The target was a CDI immunity protein domain-containing protein from Pseudomonadota.

Target sequence, possibly a single domain: MDFAITLENRLFPVQAFFNAMPARSFLEALKNVAKGIGAGFNDAVCEFPDELDEDEEKFTGVKFYIFNEELIVSNADFVMHLKDVCRLYTQTNPDDSARVKQALDDVISKLDVKQRA

Starting binder sequence: MITYDAVFRAFASLPEFRKQFILFRVLRKYGGVPPSELENEEEMIERFEELARDPRNRRRLRRLIRRA

Folding the sequences together gives this model.
Amino acid sequence: MDFAITLENRLFPVQAFFNAMPARSFLEALKNVAKGIGAGFNDAVCEFPDELDEDEEKFTGVKFYIFNEELIVSNADFVMHLKDVCRLYTQTNPDDSARVKQALDDVISKLDVKQRA
Amino acid sequence: MITYDAVFRAFASLPEFRKQFILFRVLRKYGGVPPSELENEEEMIERFEELARDPRNRRRLRRLIRRA
């Protein structure tokens, strides 16, 4: 991305994923996230339960991993981080604002994250 | 029936971030490759090809590819 986020140390896999993402890939990756489809950028991976095989151990939330580090965050926490990334992306890519808003709304609906509005 | 060539053509048409997802997830979970050994793209591709020779793994790969 044309920007970098900083998170607390235990969230390094989340930070690494969003910071490794090229800006040109953001909209397509975001649309895939709304379908439960993960992405990888170099060594950083974001995985959703939707892509688990039947014989794999199930998890709730969103899984991030890089190298030997692995972390599962709740859907609500994922959306919180995603909103911040979307805001920063839109600041540097204002022509995409409507497309980002629609894709973000689709993610929120897919992940069933309750909103205060 | 899922052939190696059909899987590889579908894989090659994916966005780079889906290729990376598939390589890391499948190799880490089913290829027996430690994460520290997944740093070289040429080695990852070679390991992917070895993994794809198994018809069971071709089904997993096709399923992930079709979601993109």

Every structure and effect reported here was computed by prediction rather than measured.

The first design made the replacements R25Y and R28H in the starting binder, and honestly, the prediction looked like a large step backward. In the binder's second helix, R25 had formed salt bridges with target E47 and E56, and R28 with target E70. The variant could not be placed reliably. Losing positive charge opposite these acids was a likely cause, though neither replacement could be blamed alone.

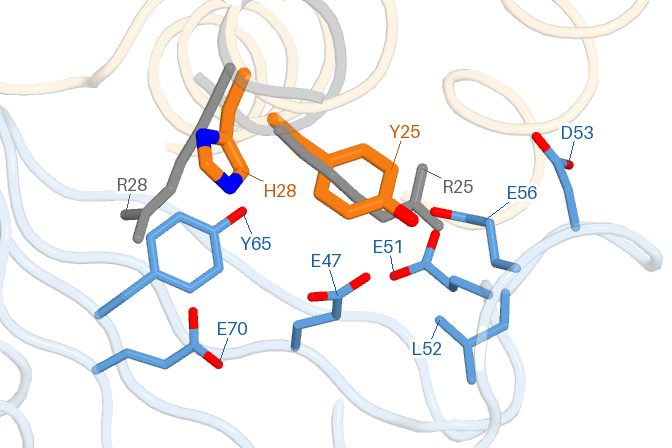
R25Y and R28H laid onto the earlier pose near target E47, E56, Y65 and E70, with old side chains gray, new ones orange and target residues blue. Throughout, dashed lines are the polar contacts of just the one model drawn; only those that persist from model to model count as bonds in the text.

Next, R63Q was examined, and predicted binding was diminished by it. R63, in the binder's fourth helix, had paired with target D53. Glutamine can form hydrogen bonds but has no charge to offer a carboxylate, which may explain why no dependable binding mode emerged.

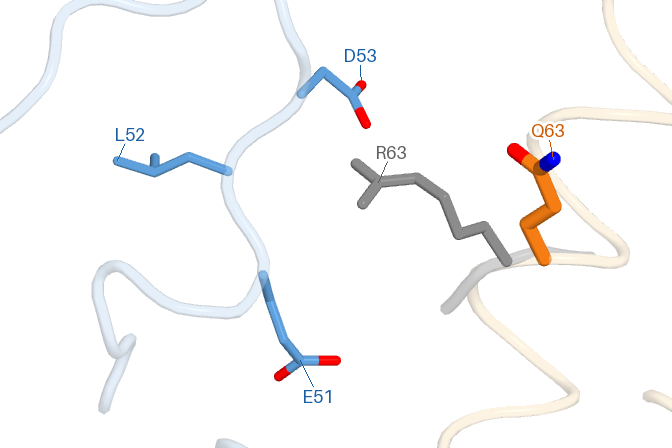
Binder R63Q beside target E51, L52 and D53.

Had F21M been adopted, the target would have been held more weakly, according to the prediction. F21, in the binder's second helix, had rested against target G38, A39, V45, E47 and E51. With methionine the placement became uncertain, suggesting that a flexible hydrophobic chain covered this patch less well than a flat ring.

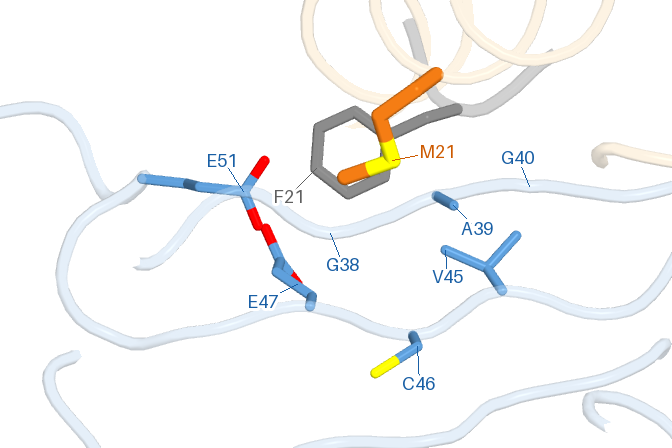
Binder F21M among target G38, A39, V45, E47 and E51.

The R67E mutant looked like a step backward in the model. Near the end of the binder's fourth helix, R67 had lain against target I37 and E51 and hydrogen bonded to the backbone of target D50. Glutamate's contacts could not be established, but its side chain cannot donate that bond and was probably repelled by the nearby acids.

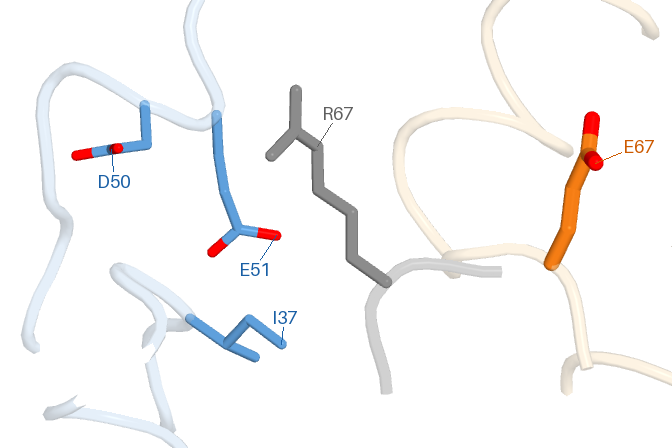
Binder R67E laid onto the earlier pose beside target I37, D50 and E51.

When E39A was examined, predicted binding was essentially unaffected. Neither glutamate nor alanine at this binder loop position made a lasting contact with the target, consistent with a site outside the interface. The starting binder remained the current lead.

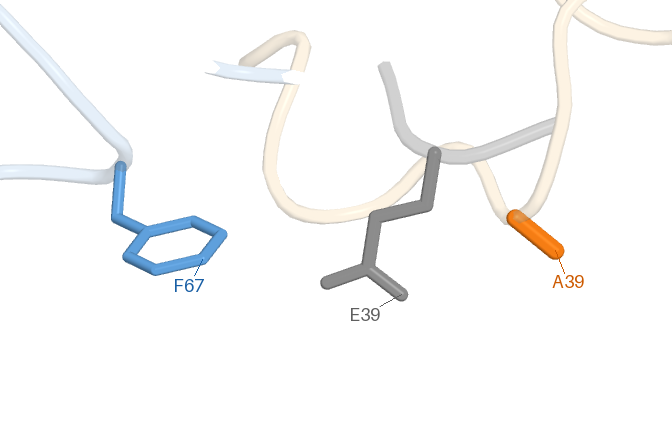
Binder E39A shown with target F67.

With F21Y, the target was expected to be held about equally tightly. Tyrosine kept the ring's contacts and added a hydrogen bond to target E51, while binder K29 and R60 gained salt bridges to target D55 and E56, respectively. Extra polar contacts need not bring a net gain, since their partners must give up water to form them. The replacement was not kept in this round.

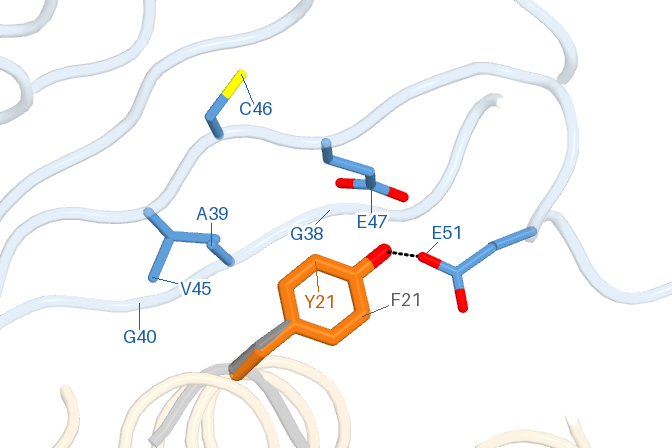
Binder F21Y among target G38, A39, V45, E47 and E51.

Frankly, the modelled F21R mutant looked like a major setback. The ring that had covered target G38, A39 and V45 was gone, and no trustworthy complex remained. Even with target acids nearby, positive charge was apparently no substitute for an aromatic face on this partly nonpolar surface.

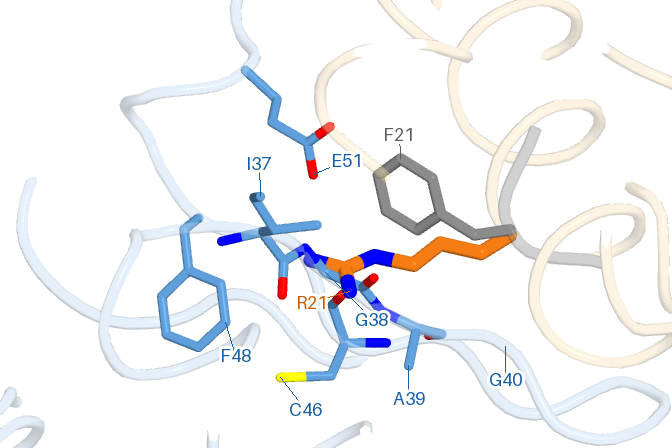
Binder F21R laid onto the earlier pose near target G38, A39, F48 and E51.

The next design examined R18K, and computed binding was greatly diminished. From the binder's second helix, R18 had touched target I37, hydrogen bonded to the backbone of target G38 and paired with target E51. Lysine preserved the charge, yet the binder found no settled position. The inference was that this site needed arginine's reach and its broad, hydrogen-donating guanidinium group.

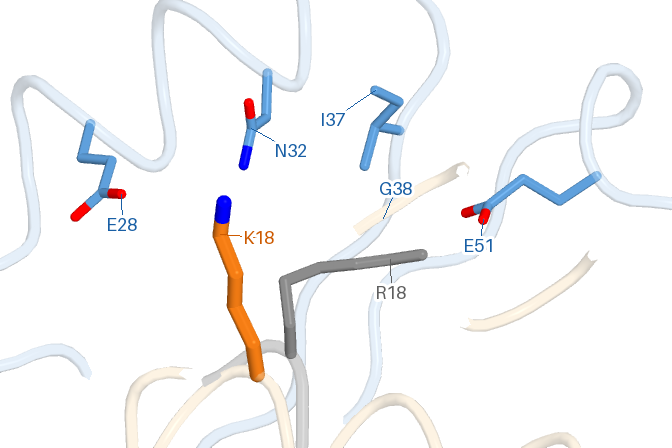
Binder R18K laid onto the earlier pose near target I37, G38 and E51.

Had Q20T and F21L been adopted together, the predicted hold would have been far weaker. Binder Q20 had leaned on target G40, next to the patch covered by binder F21, and the new contacts were too uncertain to read. Loss of the ring fitted the earlier results, but threonine, which branches near the backbone and suits helices poorly, might also have contributed.

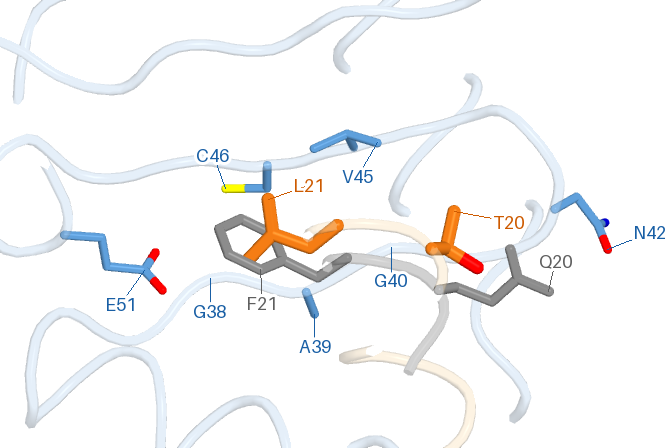
Binder Q20T and F21L near target G38, A39, G40, N42 and V45.

The mutant combining R28E and A68P looked like a predicted loss. Binder R28 had lain against target Y65, bonded to the backbone of target F67 and paired with target E70, whereas the binder's terminal A68 had only grazed target I37. No reliable arrangement was found. Charge reversal opposite E70 seemed the likelier cause, although the design did not separate the two replacements.

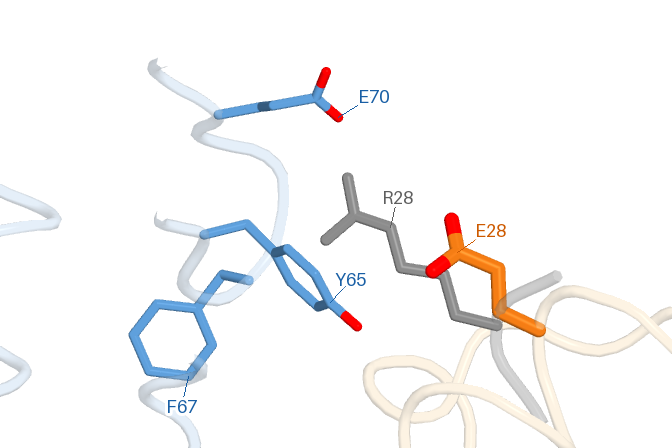
Binder R28E beside target Y65, F67 and E70.

Then R60F was examined, and predicted binding was enhanced by it. In the binder's fourth helix, an arginine paired with target D55 gave way to a ring resting on target D53. Binder K29 traded its salt bridge with target E56 for bridges to D53 and D55, and binder F24 lost touch with target N42. The ring may have seated this acidic target loop more favorably while the lysine supplied the charge. This design became the current lead.

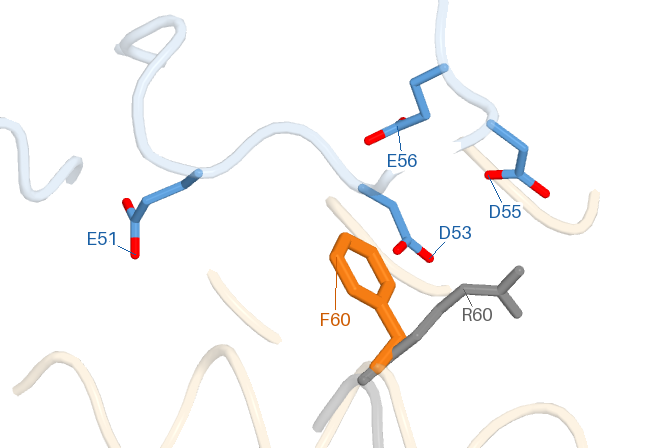
Binder R60F near target E51, D53, D55 and E56.

With P35S added to that lead, the target was predicted to be held about as tightly as before. Proline and serine alike only brushed target D43 from a binder loop, so proline's rigidity seemed to matter little here. The replacement was not carried forward.

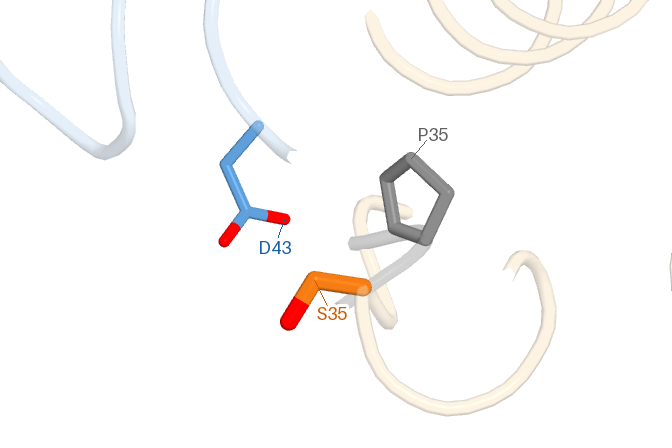
Binder P35S beside target D43.

Honestly, the L64R mutant looked like a step backward in the prediction. L64, in the binder's fourth helix, had sat against target E51. Arginine instead bonded to that residue's backbone and paired with target D53 and E56. However, binder R25 and R67 lost their hydrogen bonds to the backbones of target E51 and G36, and binder K29 no longer lay against target D53. The new charge seemed to compete with neighbors that were already well placed.

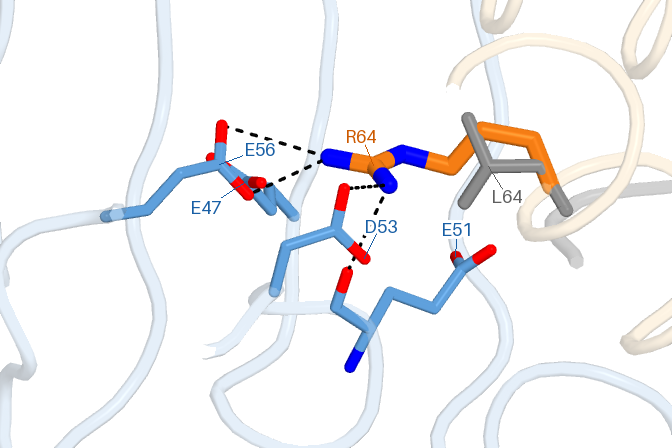
Binder L64R among target E47, E51, D53 and E56.

When F60Y was examined, modelled binding was diminished. Tyrosine stayed against target D53 and added a hydrogen bond to the backbone of target E51, while binder F24 regained contact with target N42. These contacts did not explain the decline, and the current lead kept phenylalanine.

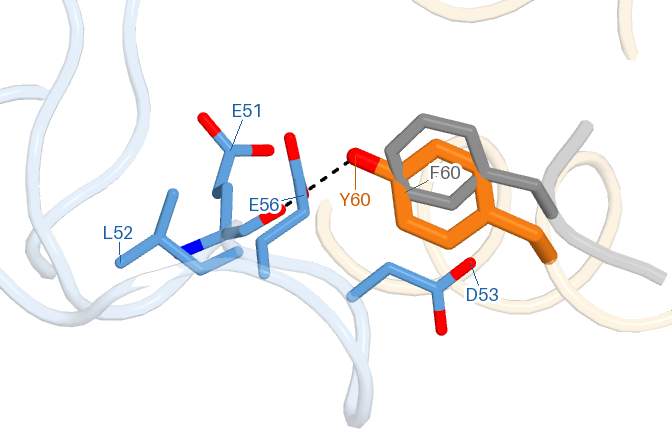
Binder F60Y near target E51, L52, D53 and E56.

Had F21L and Y30I been adopted, the expected grip on the target would have been much weaker. Binder Y30 had only skimmed target D53, while binder F21 had covered the patch around target A39 and V45. The variant had no convincing placement. Suspicion again fell on the missing ring at position 21, although leucine there had not been tested alone.

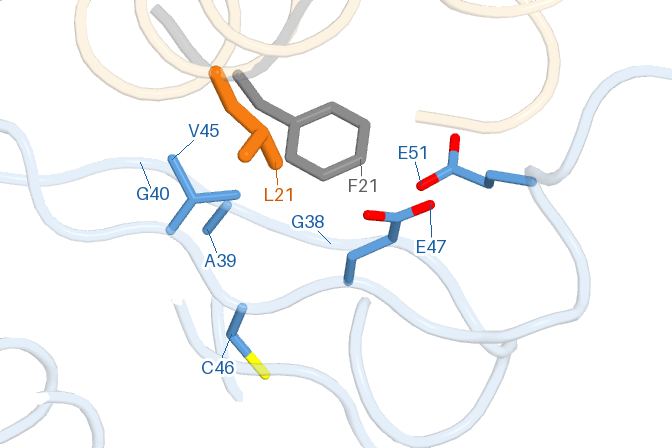
Binder F21L laid onto the earlier pose near target G38, A39, V45 and E51.

The mutant carrying Q20R and F21Y looked like a predicted improvement. In the current lead, binder Q20 had touched target G40 and F41. Arginine kept both and reached target N42, hydrogen bonding to its backbone, while tyrosine again preserved the ring's contacts and bonded to target E51. Since F21Y alone had been neutral in the starting binder, the gain may have come from arginine or from the combination, now alongside F60. Both replacements joined R60F in the current lead.

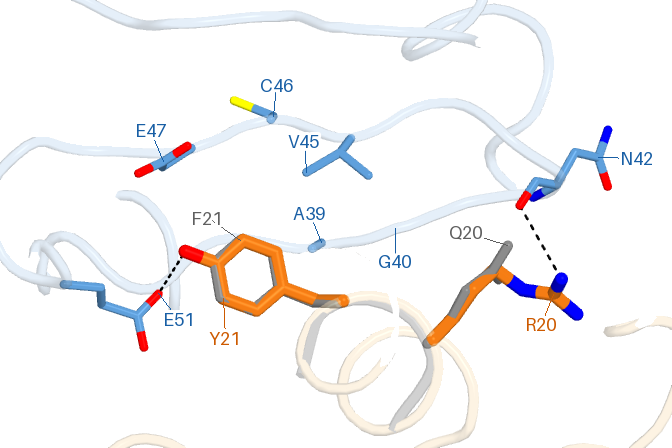
Binder Q20R and F21Y near target G40, N42, V45 and E51.

Next, L64V was examined, and computed binding was reduced. Valine failed to maintain leucine's contact with target E51, and binder R59 lost a salt bridge to target D53. The shorter side chain probably could not span the gap. Taken with L64R, this suggested that both leucine's size and its nonpolar character mattered, and it stayed in place.

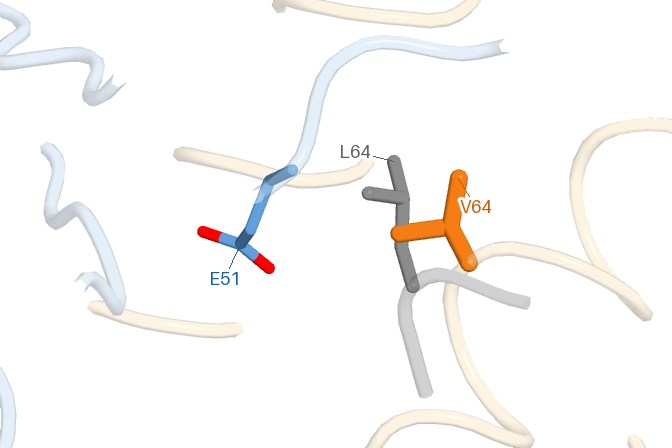
Binder L64V beside target E51.

With F24H, the target was predicted to be held more tightly. Histidine, in the binder's second helix, lay against target D43 and V45 just as phenylalanine had. Binder E37 came into contact with target N42 and made a backbone hydrogen bond with target D43, while binder R20 let go of target F41 and N42. A smaller, more polar ring may have suited this polar edge and let the binder's loop approach. F24H was added to the current lead.

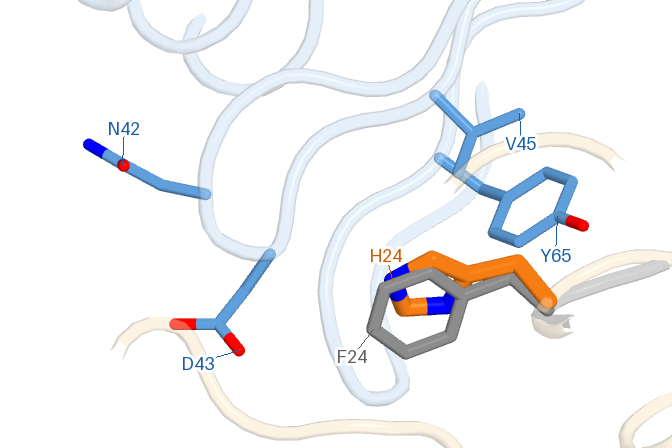
Binder F24H near target N42, D43, V45 and Y65.

The P34N mutant, as modelled, looked like a step backward. Neither residue at this binder loop position touched the target consistently, but binder E37 lost its contacts with target N42 and D43. New hydrogen bonds from binder H24 to the backbone of target N42 and from binder S36 to target D43 apparently did not compensate, nor did parting the like charges of E37 and D43. Proline may have helped indirectly by shaping the loop, and it was retained.

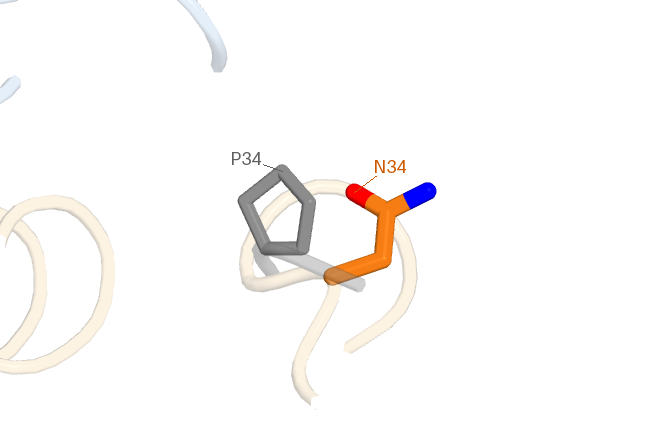
Binder P34N, with no target residue close enough to be drawn.

The best design overall carried Q20R, F21Y, F24H and R60F. It was predicted to be far better than the starting binder, with a confidently modelled interface.

Its sequence: MITYDAVFRAFASLPEFRKRYILHRVLRKYGGVPPSELENEEEMIERFEELARDPRNRRFLRRLIRRA

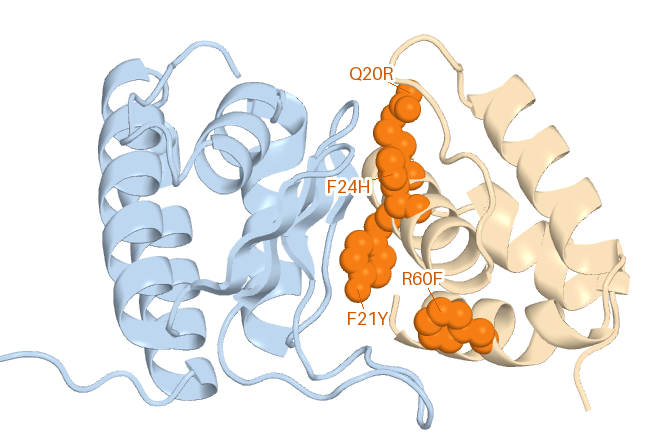
The whole final complex, with the target pale blue, the binder pale orange and side chains that differ from the start as orange spheres.

Taken together, the predictions favored a binder whose second helix laid aromatic rings on the target's strands and presented positive charges to its acids. Binder position 21 needed a ring over target G38, A39 and V45: phenylalanine or tyrosine served, whereas methionine, arginine and both designs containing leucine fared worse. Binder F17, never varied, lay against target S25, E28, A29, A39 and F41. Arginine was strongly preferred to lysine at binder position 18, and histidine was preferred to phenylalanine at 24. Binder R25 and R28 appeared worth keeping opposite target E47, E56 and E70, and binder R20 was favored alongside Y21, though the evidence for these arginines came only from paired replacements.

Along the binder's fourth helix, facing the target's acidic loop from D50 to E56, the predictions favored a mixture: arginine at 63 and 67, phenylalanine at 60 and leucine at 64. They also favored keeping proline at binder position 34, while the replacements tried at 35 and 39 mattered little. They argued against swapping interface arginines for acids, shortening the leucine at 64, and adding a charge or hydroxyl to the fourth helix's nonpolar contacts merely because it could form another bond.